The target was the phage tail assembly chaperone protein (E, or 41 or 14) from Rhodobacterales.

Target sequence: MDLPIEVKLTRPVVVNEQTYDKLAFDEPDLDAQIAYAELEASFPKPKMVKQSDGSELAVHSPITAAKVNRFWLARLSGVSEAVVGKIKDSDLEAVNAAAEAILGFKEGKGEGAGSGNEPPAK

Starting nanobody, numbered sequentially along the chain: EVQLLESGGGEVQPGGSLRLSCAASGFRLRYSEMSWYRQAPGKQREWVSVILVSGGAYYAESVKGRFTISRDNAKNTLYLQMSSLRAEDTAVYYCAKHNIVTATEEPDYWGQGTLVTVKP

Structure prediction before any mutation:
């Protein structure tokens, strides 16, 4: 995996009179680990939800999930959360894929050859 | 590719103990939320436990005080220490990986499971 991973924004972002038309995502450092641990300490307990098939999941609230998403996109790209918070929906898939590749060592979207990518059948 | 492989299941008497392992490959456990789920015969899958990136752990009420989730980031392995086992703990146990970039509701990867049978 070649770093940094560059993502061109199809909808550039302007913050404080500076235009961002691409983001470059690179590996996290120790400060990112410390900052995430502090953020995580603020999370409410995950809540239990039932899926449509009756199965249970423990999930974070939507606000917590959004804060975590913004945190990692900012930390891995080196731009502020103010910049990340203005990324348009049409660019989120691409920037999230870059961050996922860095943190999870994924090679693109997860399409397993039948190995463990789906919940087990009932 | 991401793979999760559970092991350590088997038959045990009531009151006994087992330690389940989940060997992870294709990603770094240190940047993941990891969880255990279980599915008893004829029932829907239920949540058992989750361990957060920084090590905070939460448990379903039915297992609190009896089960301990942990991990070894250097070995890329998740554990579930089960004690004081009861017949109602009989199930296939699955480890699951959560995506912490999007923090979506569903785990993005599941293991194939390991069977735990607590004899009546």
């Amino acid at each position: 995996m070649d770093l940094p991973i560059e993502v061109k924004l199809t909808r550039p972002v302007v913050v404080n009179e500076q235009t961002y038309d691409k983001l470059a995502f690179d590996e996290p450092d120790l400060d990112a680990q410390i900052a995430y641990a502090e953020l995580e300490a603020s999370f409410p307990k995950p809540k239990m939800v039932k899926q449509s098939d009756g199965s249970e999941l423990a999930v974070h609230s939507p606000i917590t999930a959004a804060k975590v998403n913004r945190f990692w996109l900012a930390r891995l790209s080196g731009v502020s959360e103010a910049v990340v918070g203005k990324i348009k929906d049409s660019d989120l898939e691409a920037v999230n894929a870059a961050a996922e590749a860095i943190l999870g060592f994924k090679e693109g979207k997860g399409e397993g050859a039948g190995s463990g990518n789906e919940p087990p059948a009932k | 590719e991401v793979q999760l492989l559970e092991s350590g299941g088997g038959e045990v008497q009531p009151g006994g103990s087992l330690r389940l392992s989940c060997a992870a490959s294709g990603f770094r456990l240190r940047y993941s939320e990891m969880s255990w789920y279980r599915q008893a015969p004829g029932k829907q899958r239920e949540w058992v436990s989750v361990i957060l990136v920084s090590g905070g752990a939460y448990y379903a009420e039915s297992v609190k005080g009896r089960f301990t989730i942990s991990r070894d980031n250097a070995k890329n392995t998740l554990y579930l220490q089960m004690s004081s086992l009861r017949a109602e703990d009989t199930a296939v146990y699955y480890c699951a990986k959560h995506n912490i970039v999007t923090a979506t509701e569903e785990p993005d990867y599941w293991g194939q499971g390991t069977l735990v049978t607590v004899k009546p």

All structures and binding effects described here were predicted by computation rather than measured.

## Design 1: positions 53 and 103

In the V53->I + A103->D variant, predicted recognition of the target was far poorer than in the starting nanobody, which remained the working design. Binder V53 had rested against target Y36, and A103 against target A65 and V68. The variant could not be placed reliably. Burying aspartate against that nonpolar patch was plausibly costly, although neither mutation was isolated.

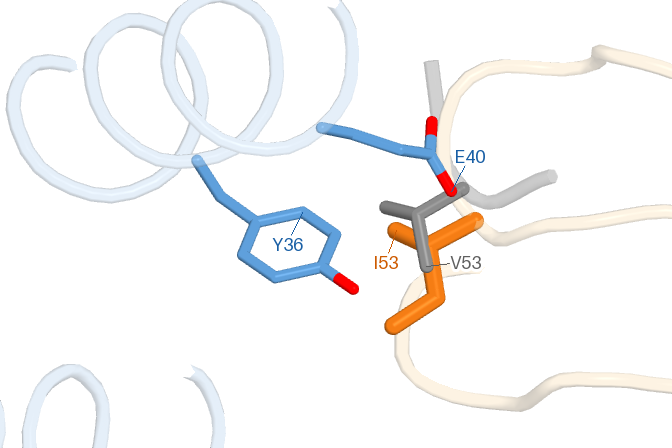
V53->I beside target Y36 and E40, with the old side chain gray, the new one orange and target residues blue. Each close-up shows one of several predicted models, with close polar atoms joined by dashes; the text follows the consensus of the predictions, so the two can differ.

## Design 2: positions 101 and 107

Set against the working design, V101->Y + P107->V showed far inferior predicted binding. Binder V101 had nestled against target N96, A99 and E100, while P107 only grazed target L57. No dependable binding geometry emerged, perhaps because tyrosine was too bulky for the valine site.

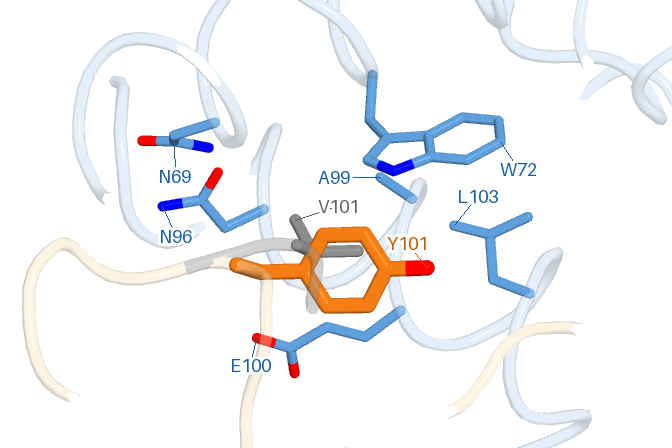
V101->Y, overlaid on the earlier pose, near target N69, N96, A99 and E100.

## Design 3: positions 29 and 54

For L29->F + S54->T, the computed outcome was strongly positive for binding, and this became the working design. Binder T54 retained serine's hydrogen bonds to target E40 and added packing against it, plausibly through the extra methyl group. Binder position 29 made no lasting contact before or after, but neighboring R28 gained a salt bridge to target E27, so phenylalanine may have helped by reshaping CDR1.

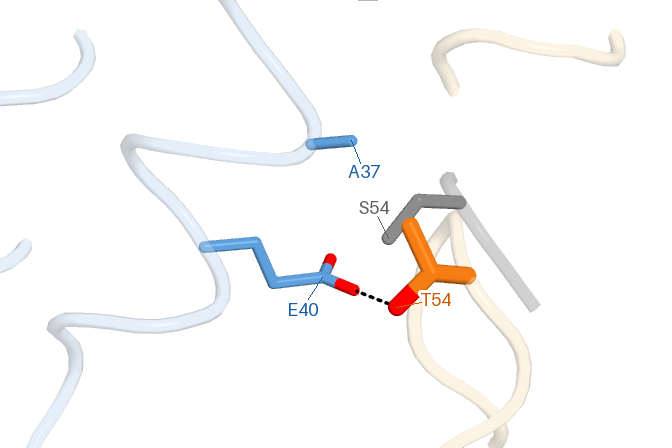
S54->T beside target A37 and E40.

## Design 4: positions 31, 33 and 100

The prediction for Y31->A + E33->L + I100->L was greatly weakened binding relative to the working design. Binder Y31 had lain against target P28, A32, Q33 and W72, E33 had hydrogen-bonded to target H60, and I100 had contacted target W72 and L103. Removing the ring and a polar partner probably hurt, but the modelled complex was too uncertain to show how.

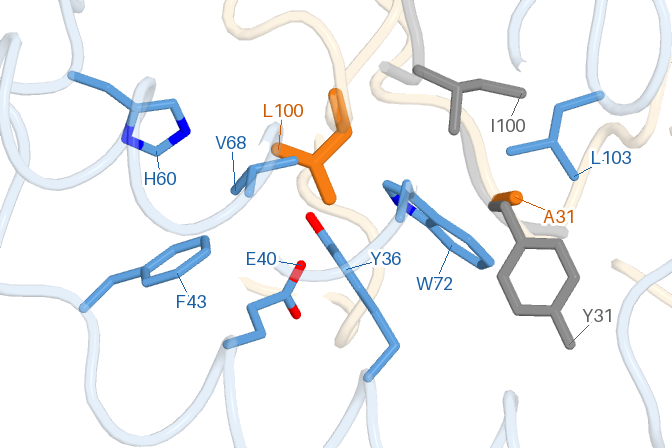
Y31->A + I100->L, overlaid on the earlier pose, near target Y36, W72 and L103.

## Design 5: positions 30, 52 and 54

With R30->Q + L52->Q + T54->N, the working design's hold was expected to loosen greatly. The binder shifted, and its position 30 lost a hydrogen bond to target Q33, position 52 its packing on target H60, and position 54 its side-chain hydrogen bond to target E40. Any of these losses could have contributed.

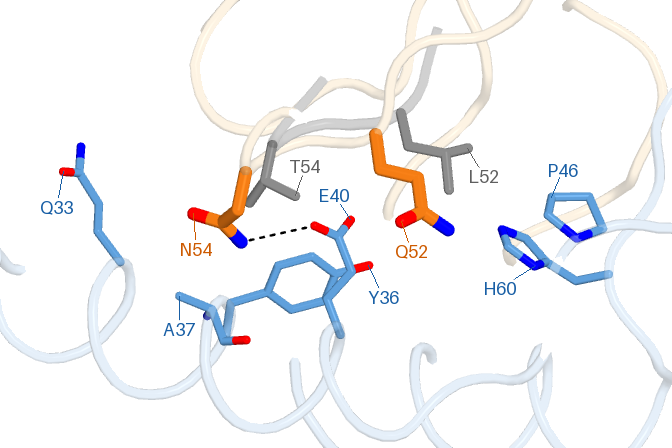
L52->Q + T54->N near target A37, E40 and H60.

## Design 6: positions 27, 31 and 58

Relative to the working design, F27->Q + Y31->L + Y58->V was predicted to strongly disfavor complex formation. The binder lost aromatic rings that had covered target G104 (from position 27), the patch around target W72 (31), and target K45 and P46 (58). No credible arrangement was found, possibly because the smaller replacements could not reproduce those broad surfaces.

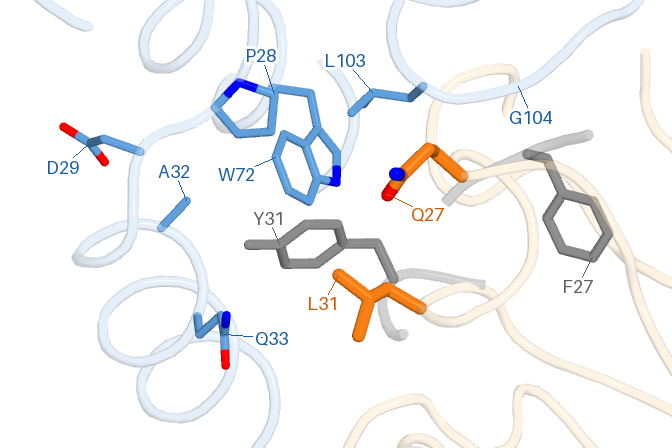
F27->Q + Y31->L, overlaid on the earlier pose, near target P28, Q33, W72 and G104.

## Design 7: positions 99 and 105

In the N99->Y + E105->P variant, predicted recognition improved over the working design, and both mutations were carried forward. Binder Y99 exchanged a hydrogen bond with target E100 for one with the target G114 backbone, while binder K97 gained a salt bridge to target E100. Binder P105 kept contact with target V59 and may have stiffened CDR3.

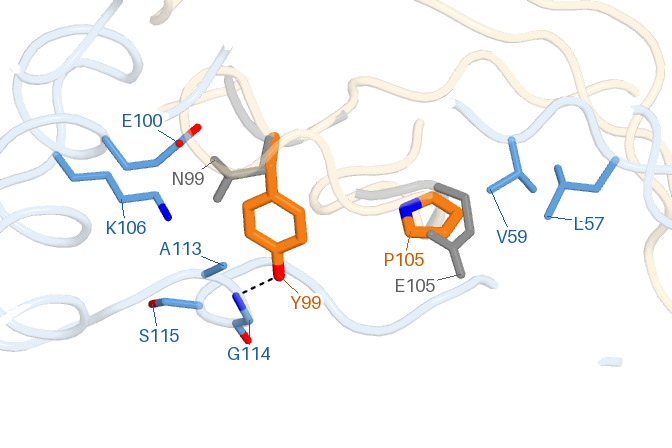
N99->Y + E105->P near target L57, V59, E100 and G114.

## Design 8: positions 52 and 59

Compared with the working design, L52->P + Y59->L gave far inferior modelled binding. Binder L52 had spanned target E40 and H60, whereas proline scarcely reached E40 and may have distorted CDR2. Binder position 59 had little contact to lose, which made proline the likelier cause.

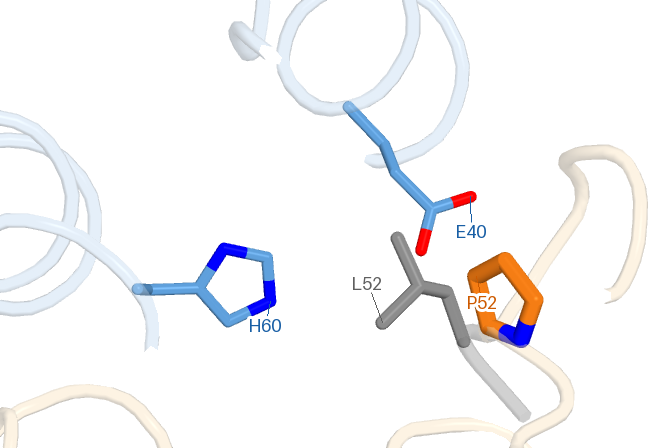
L52->P beside target E40 and H60.

## Design 9: positions 58 and 108

The computed outcome of Y58->R + D108->N was essentially flat for binding, so the working design stood. Binder R58 extended tyrosine's contact with target P46 to K45, M48 and A58, and hydrogen-bonded to the P46 backbone. Binder N108 removed a negative charge near target E100. These apparent gains did not explain the unchanged result.

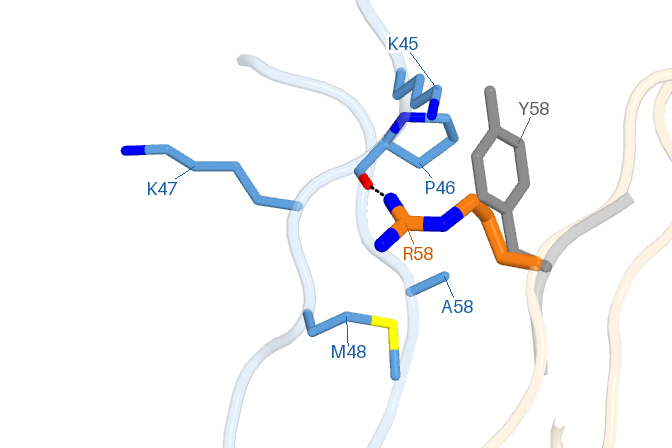
Y58->R among target K45, P46, M48 and A58.

## Design 10: positions 27, 53 and 103

For F27->N + V53->I + A103->I, predicted binding was much weaker than in the working design. Binder N27 lost the contact with target G104, and as the nanobody shifted, its R28 lost a backbone hydrogen bond to target L103. Binder I53 preserved valine's contacts and I103 additionally reached target H60. This suggested a CDR1 defect, although crowding by either isoleucine remained possible.

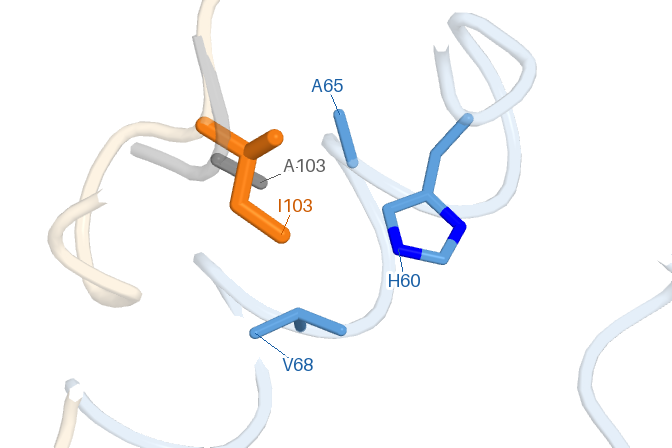
A103->I beside target H60, A65 and V68.

## Design 11: positions 31 and 55

With Y31->F + G55->L present, the working design's hold was expected to loosen. Binder F31 preserved the ring packing but, lacking a hydroxyl, lost the hydrogen bond to the target Q33 backbone. Binder position 55 only brushed target E40 in either form, though replacing glycine could have strained the loop.

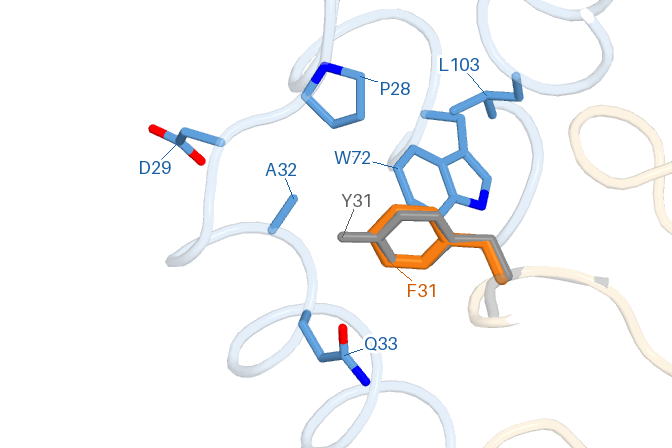
Y31->F among target P28, A32, Q33 and W72.

## Design 12: positions 99, 100 and 103

Relative to the working design, Y99->N + I100->P + A103->L was predicted to favor complex formation, and all three mutations were kept. Binder L103 retained alanine's contacts with target A65 and V68 and also reached H60. Binder N99 restored its hydrogen bond to target E100, while P100 stayed against target L103 but left W72. Fuller packing and a more rigid loop may have outweighed the losses, which included binder K97's salt bridge.

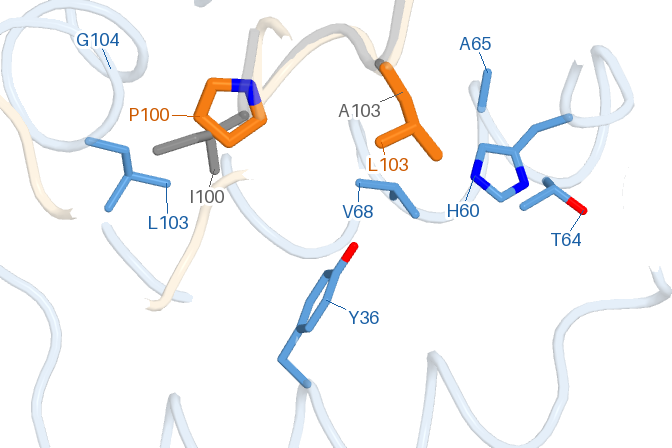
I100->P + A103->L near target H60, A65, V68 and L103.

## Design 13: positions 32 and 54

In the S32->Y + T54->N variant, predicted recognition roughly equalled that of the working design, which was retained. Unlike serine, binder Y32 hydrogen-bonded to the backbone of target L103 and G104, while binder N54 lacked threonine's side-chain bond to target E40. Gain and loss may have cancelled.

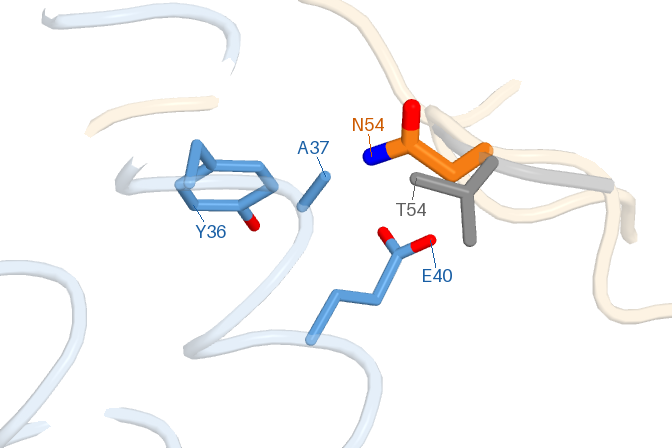
T54->N beside target Y36, A37 and E40.

## Design 14: positions 54, 107 and 109

Set against the working design, T54->R + P107->W + Y109->R showed inferior computed binding. Despite its complementary charge, binder R54 formed no salt bridge with target E40, and it gave up threonine's side-chain hydrogen bond and packing on target A37. Neither new CDR3 residue engaged the target steadily, though indirect effects were possible.

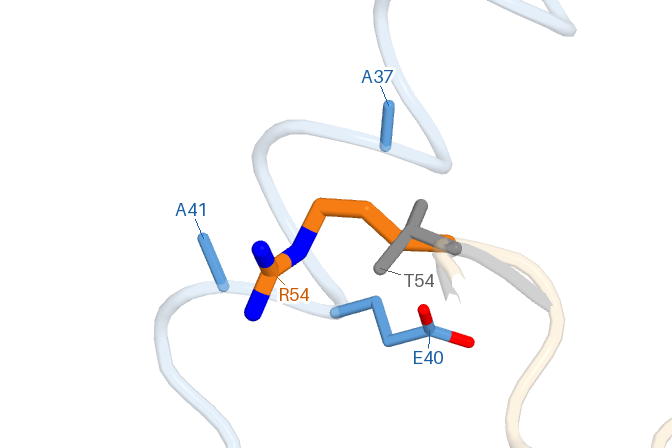
T54->R beside target A37, E40 and A41.

## Design 15: positions 52 and 102

For L52->Y + T102->V, computed binding was about level with the working design, and neither mutation was kept. Binder Y52 maintained contact with target E40 and H60 and added F43. Binder V102 settled against target N96 as binder V101 left it, suggesting that packing was largely redistributed.

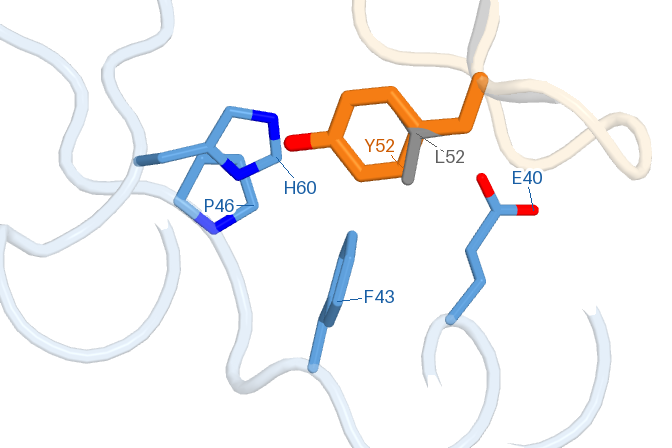
L52->Y beside target E40, F43 and H60.

## The final design and the target's preferences

Design 12 ranked best overall, with far better predicted binding than the start and a confidently modelled interface. It carried L29->F + S54->T + I100->P + A103->L + E105->P.

Final sequence: EVQLLESGGGEVQPGGSLRLSCAASGFRFRYSEMSWYRQAPGKQREWVSVILVTGGAYYAESVKGRFTISRDNAKNTLYLQMSSLRAEDTAVYYCAKHNPVTLTPEPDYWGQGTLVTVKP

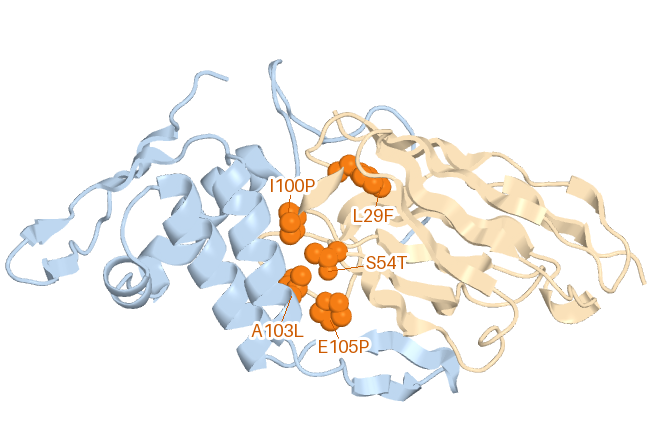
The final complex, with the target pale blue, the binder pale orange and side chains differing from the start as orange spheres.

Because mutations came in groups, preferences at single positions remained inferences. In the binder's CDR1, the predictions favored aromatic residues at 27 and 29, R28 facing target E27, tyrosine at 31 against target P28, Q33 and W72, and hydrogen-bonding partners at 30 and 33. In CDR2, they favored a large hydrophobic or aromatic residue at 52 and compact, hydroxyl-bearing threonine at 54, both engaging target E40. In CDR3, they favored prolines at 100 and 105, a small nonpolar residue at 101, and leucine at 103 against target H60, A65 and V68. Changes to avoid, on these predictions, were loss of the CDR1 rings, proline or glutamine at 52, bulky residues at 54, 55 or 101, and negative charge at 103.